Designing a minibinder against a bacterial limonene-1,2-epoxide hydrolase domain-containing protein

How can a small helical protein cover a surface where oily and polar groups lie side by side? This site mixes phenylalanines, methionines and leucines with asparagines, basic side chains and exposed loop backbone. Burying the oily groups is generally favorable, but a polar group stripped of water needs a new partner.

The target is a bacterial limonene-1,2-epoxide hydrolase domain-containing protein, with the sequence: MESPIEVVRRFCAAWSNNIGAAELAAFFTDDAVYHNIPLAPVTGRDAIANNIATFIRPGAPGIESIEFRVINIAANGPVVMTERVDAFKLPHKSFELPVMGVFEVRNGKISAWRDYFDMNQFTSRMG

The starting binder has 75 residues: SELIRRQSEAAEKAADEAVADGDDFEGKYKKVVAAQMAAVEKYKREQGLSGEEIEKKVYDIIAMFIFLLAPKLPQ

Structure prediction before any mutation:
């Protein structure tokens, strides 16, 4: 059985490999909650897949890719925390964003994912 | 900037209308993109602008508002 920390490491690597929204969503339980804290949460594996497919749009208006650069990772049982620098690639620029992520893992799947970041940093670097 | 403000207003209005209309998530995405492009074209006509630099910034701003509004769109 893959440990919670191993699940999250594999998930971060999958983002960096651009494996696709359906494949990323397969890491989640069917009732999972994905929450970029400054925004509204998204609940359920299918809604999470659609949410990711909405904003990751290579070749169309949207974010082309996001690379998760894990700086530090720690676990307390089923809870995994990542300190990351996420590198966003847009149609005409790239930028980085510091992110703290908290993951809850249940039976080898992510049941909750909360990303904490500064909204002003995001909008000023992206816009 | 006035252009970013217009894109923001257009994007939020289109997202709310697409949700109210019951569009699927692809339809919601397309409406939000189209509304932003229409606002940009109106702004360009009003300002007498044409230019590659404005086009590049427009697409990056579209990406921003798609990400910010995405939680409203996936249903």
């Amino acid at each position: 059985m893959e440990s919670p920390i191993e699940v999250v490491r594999r998930f971060c690597a999958a983002w960096s490999n651009n494996i696709g929204a359906a494949e990323l969503a397969a890491f989640f339980t069917d009732d999972a909650v994905y929450h970029n804290i400054p925004l509204a949460p998204v609940t359920g594996r299918d809604a999470i897949a659609n949410n990711i497919a909405t904003f990751i749009r290579p070749g169309a208006p949207g974010i082309e890719s996001i690379e998760f650069r894990v700086i530090n990772i720690a676990a307390n049982g089923p809870v995994v925390m990542t300190e990351r620098v996420d590198a966003f690639k847009l149609p005409h620029k790239s930028f980085e964003l510091p992110v703290m992520g908290v993951f809850e893992v249940r039976n080898g799947k992510i049941s909750a994912w909360r990303d904490y970041f500064d909204m002003n940093q995001f909008t000023s670097r992206m816009g | 900037s006035e252009l970013i403000r217009r894109q923001s207003e257009a994007a939020e209005k289109a997202a709310d209308e697409a949700v109210a209309d019951g569009d699927d998530f692809e339809g919601k995405y397309k409406k939000v993109v189209a509304a932003q492009m229409a606002a940009v074209e109106k702004y360009k006509r009003e300002q007498g602008l044409s230019g590659e630099e404005i086009e590049k910034k427009v697409y990056d701003i579209i990406a921003m508002f798609i990400f910010l509004l995405a939680p409203k769109l996936p249903q």

Every structure and outcome here is computed, and none has been measured. Each candidate is made from the current lead, initially the starting binder, and compared with it. Target residues are always labelled as such; all others belong to the binder.

I66, in helix 3, touches target T54 and F55. What does I66L do?

Prediction: The ranking is about the same, and the lead stays. Leucine keeps target T54 but loses F55, while nearby contacts shift. The position seems to accept either isomer.

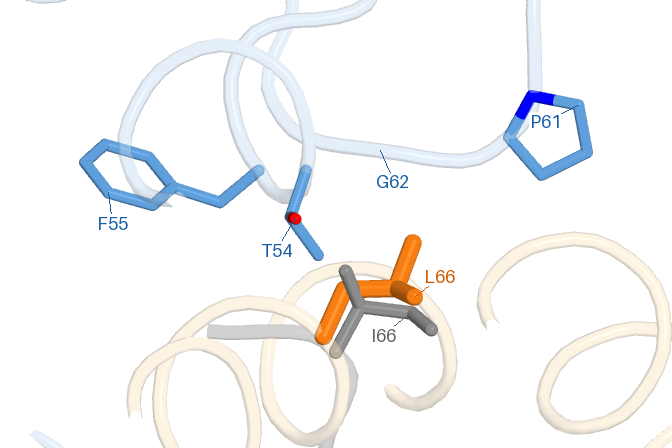
I66L beside target T54 and F55, with the old side chain gray, the new one orange and target residues blue. Throughout, dashed lines are the polar contacts of just the one model drawn; the description keeps to bonds found in a majority of the models.

Y29, in helix 2, lies against target R57 and hydrogen bonds to the backbone of target P61. P71, in helix 3, meets target L39, A40 and V42. What follows from Y29Q with P71M?

Prediction: The candidate ranks far worse and cannot be placed reliably on the target. Losing either ring could remove a close fit, but their effects cannot be separated.

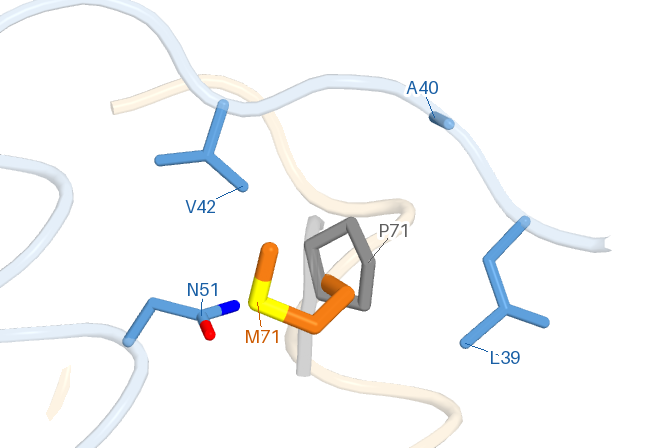
P71M, overlaid on the earlier design's pose, near target L39, A40 and V42.

M64, in helix 3, rests on target T123 and M126. How does M64N fare?

Prediction: It is predicted to bind far more weakly, with no dependable binding geometry. Short, polar asparagine probably cannot cover this largely nonpolar patch.

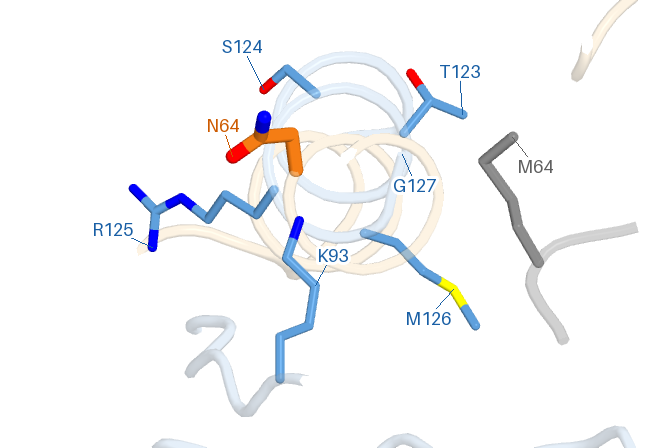
M64N, overlaid on the earlier design's pose, near target T123 and M126.

In helix 3, Y59 touches target P61, P91 and H92, and F67 sits among target L39, F55, I63 and F122. Loop residue P74 meets target N50 and N51, its backbone hydrogen bonding to the former. What about Y59L, F67L and P74Q together?

Prediction: They rank far worse, and the complex is uncertain. Leucine may underfill the hydrophobic pocket around F67, though any of the edits could contribute.

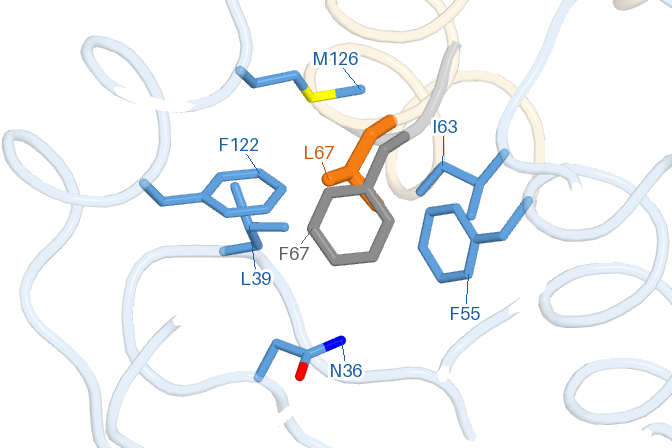
F67L among target L39, F55, I63 and F122.

F25, in helix 2, touches target N50. What happens when F25L accompanies F67M in the pocket?

Prediction: This pair ranks worse. L25 still meets target N50, while M67 keeps most pocket contacts, trading target L39 for F88. Flexible methionine plausibly fills the space less well than a flat ring, although F25L may share the cost.

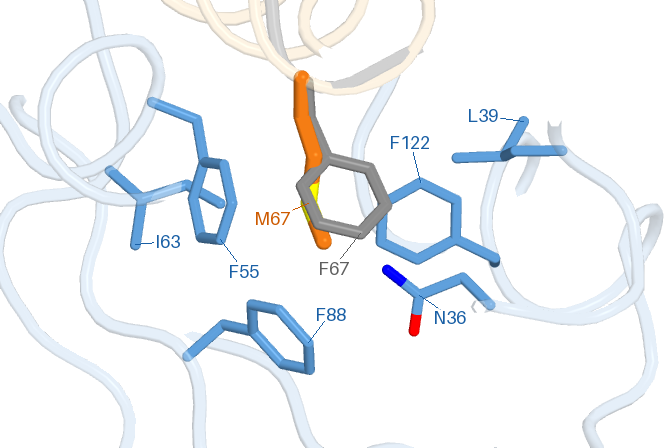
F67M among target L39, F55, I63, F88 and F122.

Suppose F25Q replaces the ring beside target N50, and M64F the methionine on target T123 and M126. Where does this candidate rank?

Prediction: It is roughly level with the current lead and is not kept. Q25 hydrogen bonds to target T54, and F64 adds target M119 and F122 to the old contacts, while L68 loses target F122. Beside M64N, this suggests that position 64 needs nonpolar bulk more than one exact shape.

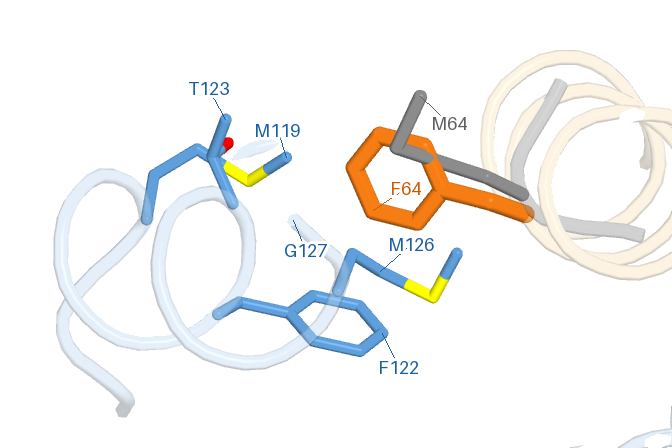
M64F near target M119, F122, T123 and M126.

In helix 3, K56 touches target H92, and D60 meets target L90, H92 and K93, hydrogen bonding to the histidine's backbone. What if K56M and D60S join Y29F, at the tyrosine bonded to target P61?

Prediction: The result ranks far worse, with no trustworthy placement. Phenylalanine lacks the tyrosine hydroxyl and serine lacks aspartate's charge, so lost polar interactions are a possible cause.

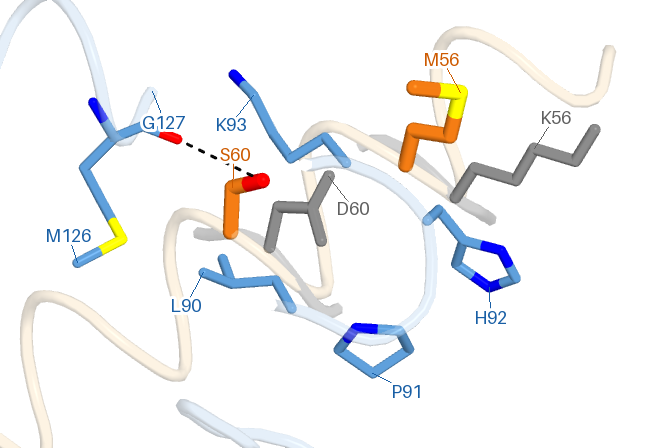
D60S and K56M near target L90, H92 and K93.

What does F67I alone do in the pocket of target L39, F55, I63 and F122?

Prediction: The binder is predicted to bind far more weakly. I67 gains target M126 but loses L39, and the hydrogen bond from D60 to target H92 disappears. Hydrophobicity alone seems insufficient, as a short, branched side chain lacks the ring's reach.

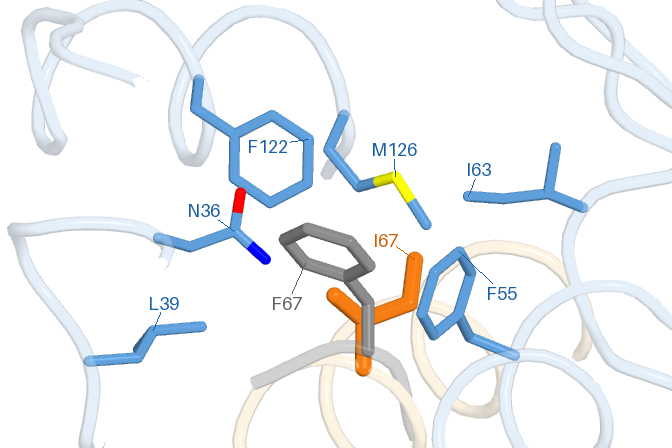
F67I among target L39, F55, I63, F122 and M126.

How does F67W in that pocket fare alongside I66H, at the contact with target T54 and F55?

Prediction: It ranks far worse, and no convincing complex emerges. Tryptophan may be too large, histidine too polar for its surroundings, or both.

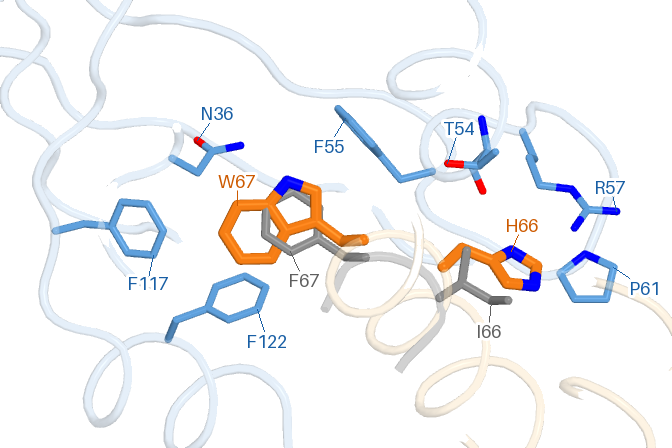
F67W and I66H near target T54, F55, F117 and F122.

Y29 engages target R57 and P61, and K56 touches target H92. What comes of Y29D with K56N?

Prediction: A far worse ranking follows, with the binder's position unresolved. Aspartate could in principle pair with arginine, but probably cannot replace tyrosine's broad face and reach. The share due to K56N is unknown.

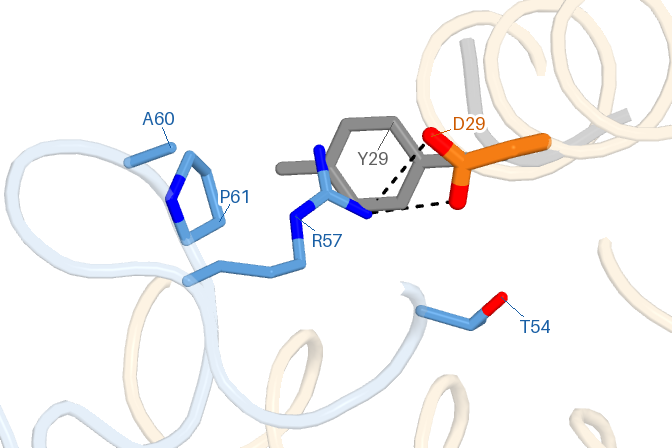
Y29D near target R57 and P61.

F25 touches target N50, I66 touches target T54 and F55, and F65 in helix 3 has no lasting target contact. What do F25V, F65N and I66L do together?

Prediction: This candidate ranks better and becomes the current lead, carrying all three edits forward. V25 keeps target N50, L66 touches target F55, N65 stays out of the interface, and P74 gains target A47. Some neighboring contacts are lost, and the pattern does not clearly explain the gain.

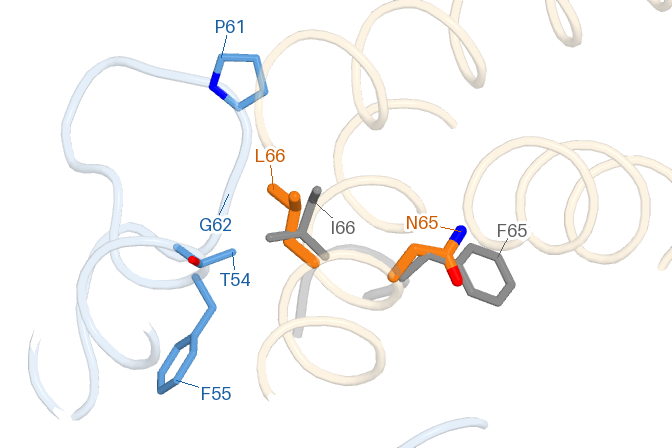
I66L and F65N with target T54 and F55.

K56 meets target H92, L66 meets target F55, and P71 meets target L39, A40 and V42. What is the effect of K56E, L66I and P71S?

Prediction: The ranking is essentially unchanged, so the lead stands. E56 keeps target H92 and I66 regains target T54, but S71 retains only target A40, and F67 loses target L39. Gains and losses may cancel.

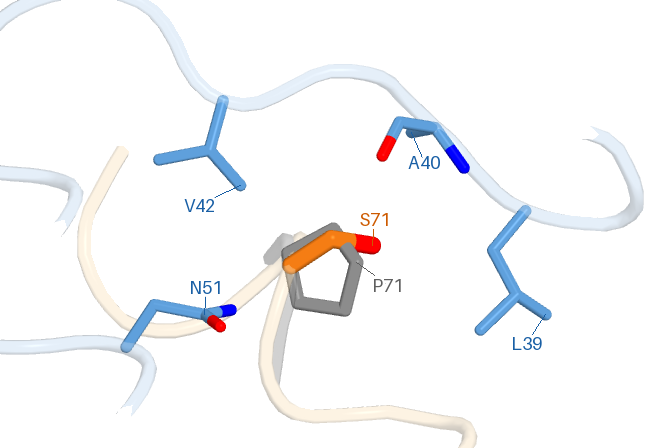
P71S near target L39, A40 and V42.

What does K56E do by itself, reversing the charge beside target H92?

Prediction: The candidate is predicted to bind more tightly and becomes the current lead. E56 touches the same histidine, so contacts alone give no explanation. An acid may better suit the loop bearing target H92 and K93. By inference, L66I, P71S or both offset this benefit in the previous candidate.

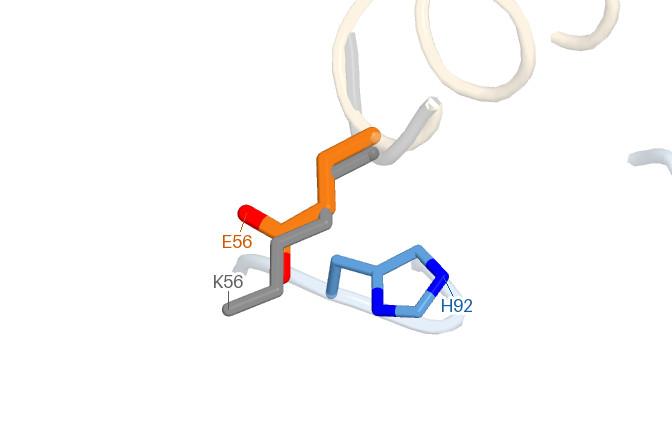
K56E beside target H92.

In helix 3, A63 lies against target G62, and L68 against target M119 and F122. What if A63E and L68F are combined with Y29R, beside target R57 and P61?

Prediction: The combination ranks far worse and yields no reliable arrangement. Arginine may repel target R57, glutamate may crowd the target's glycine, or phenylalanine may fit poorly; none is tested alone.

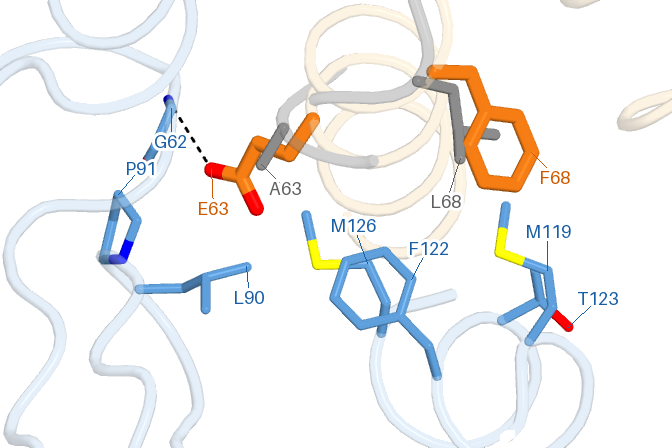
A63E and L68F near target G62, M119 and F122.

Neither K28 nor V40, both in helix 2, touches the target consistently. How do K28F and V40A fare?

Prediction: They rank better, and both pass into the current lead. F28 reaches target T54, while the binder's A40 remains outside the interface. V25, L66 and L73 gain target A53, T54 and N50 respectively, although A70 loses its backbone hydrogen bond to target N51 and P74 loses contacts. Fuller cover of the threonine may help, but V40A could also matter, since alanine favors helices.

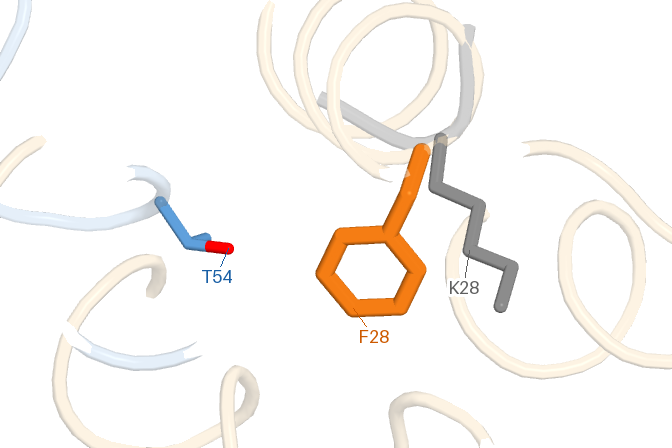
K28F beside target T54.

The terminal Q75 hydrogen bonds to the backbone of target P41 and T43 and touches target V42 and A47. What does Q75Y change?

Prediction: The two designs rank about equally, and glutamine stays. Y75 gives up those contacts, and its backbone hydrogen bonds to target N50 instead. The chain end can apparently settle in different ways.

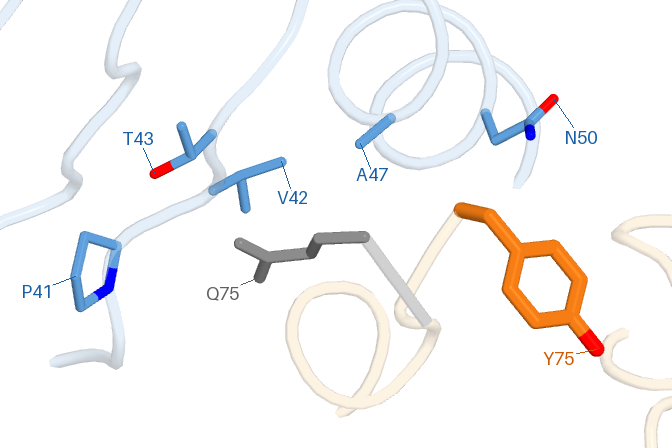
Q75Y near target P41, T43 and N50.

A70, in helix 3, touches target N51 and T54, while Y29 still engages target R57 and P61. What results from Y29M with A70Q?

Prediction: This pair is predicted to bind far more weakly, even though Q70 hydrogen bonds to target N51. M29 touches target T54 and R57 but lacks the bond to target P61. The salt bridge from E26 to target R57 also goes, as does the contact of F28. Tyrosine may organize this region, although crowding at position 70 is also possible.

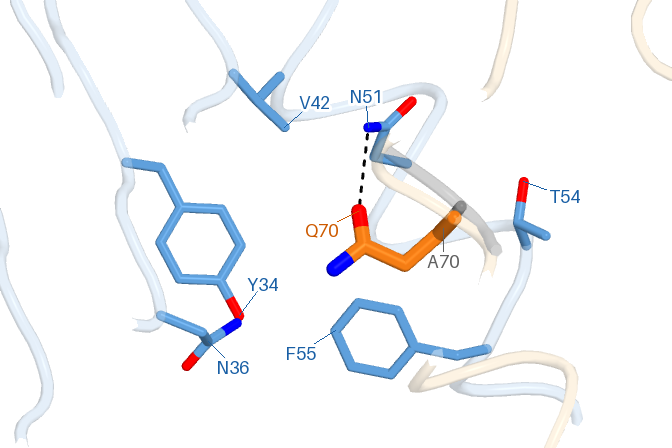
A70Q near target N51, T54 and F55.

Q7, in helix 1, makes no regular target contact, and Y59 now touches only target P61. Where do Q7M and Y59E leave the design?

Prediction: It ranks about where it did, and neither edit is kept. M7 stays off the interface, while E59 exchanges the proline contact for a hydrogen bond to target H92, possibly an even trade.

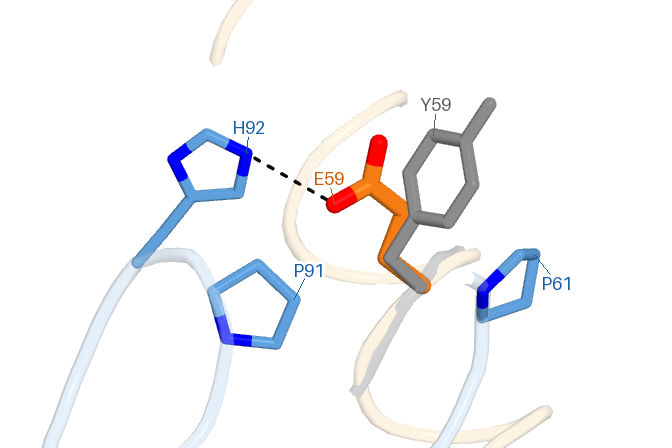
Y59E near target P61, P91 and H92.

D60 now touches target L90 and forms a salt bridge with target K93, and A70 meets target N51 and T54. What do D60I and A70M do?

Prediction: The candidate ranks worse. I60 adds target M126 and M70 adds target Y34 and F55, but the salt bridge is gone, L66 loses target T54 and P71 loses target V42. The added nonpolar contact probably fails to repay the lost charge pair or the disturbed neighbors.

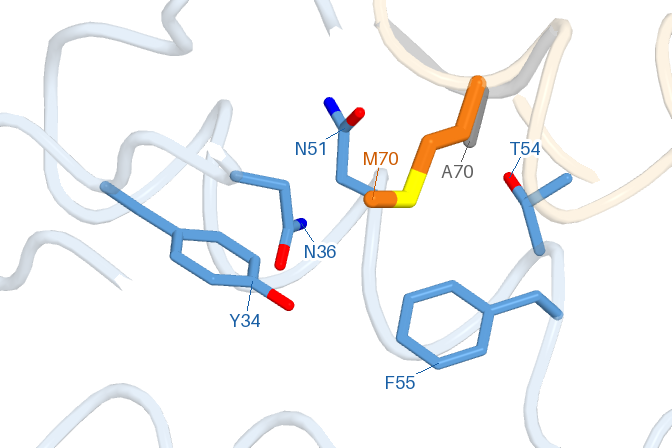
A70M near target Y34, N51, T54 and F55.

The best design overall carries F25V, K28F, V40A, K56E, F65N and I66L. It ranks far better than the start, and its interface is predicted with confidence. Its sequence is: SELIRRQSEAAEKAADEAVADGDDVEGFYKKVVAAQMAAAEKYKREQGLSGEEIEEKVYDIIAMNLFLLAPKLPQ

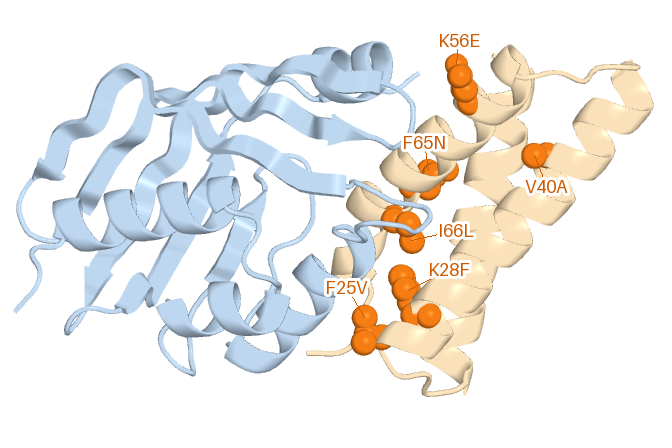
The final complex, with the target pale blue, the binder pale orange and side chains that differ from the start as orange spheres.

For this target, the predictions favor a hydrophobic center on helix 3. Phenylalanine at 67 fills the pocket of target L39, F55, I63 and F122, a large nonpolar residue at 64 covers target T123 and M126, and leucine or isoleucine at 66 lies by target T54 and F55. L68 and P71 extend this surface.

Around that center, they favor glutamate at 56 near target H92. Combined edits give less direct support to tyrosine at 29 against target R57 and P61, aspartate at 60 by target K93, phenylalanine at 28 on target T54, and alanines at 63 and 70. Positions 25, 59 and 75 appear more tolerant. The predictions argue against reshaping F67, putting a small polar residue at 64, replacing Y29 or D60, and enlarging those alanines, even when an edit brings new contacts.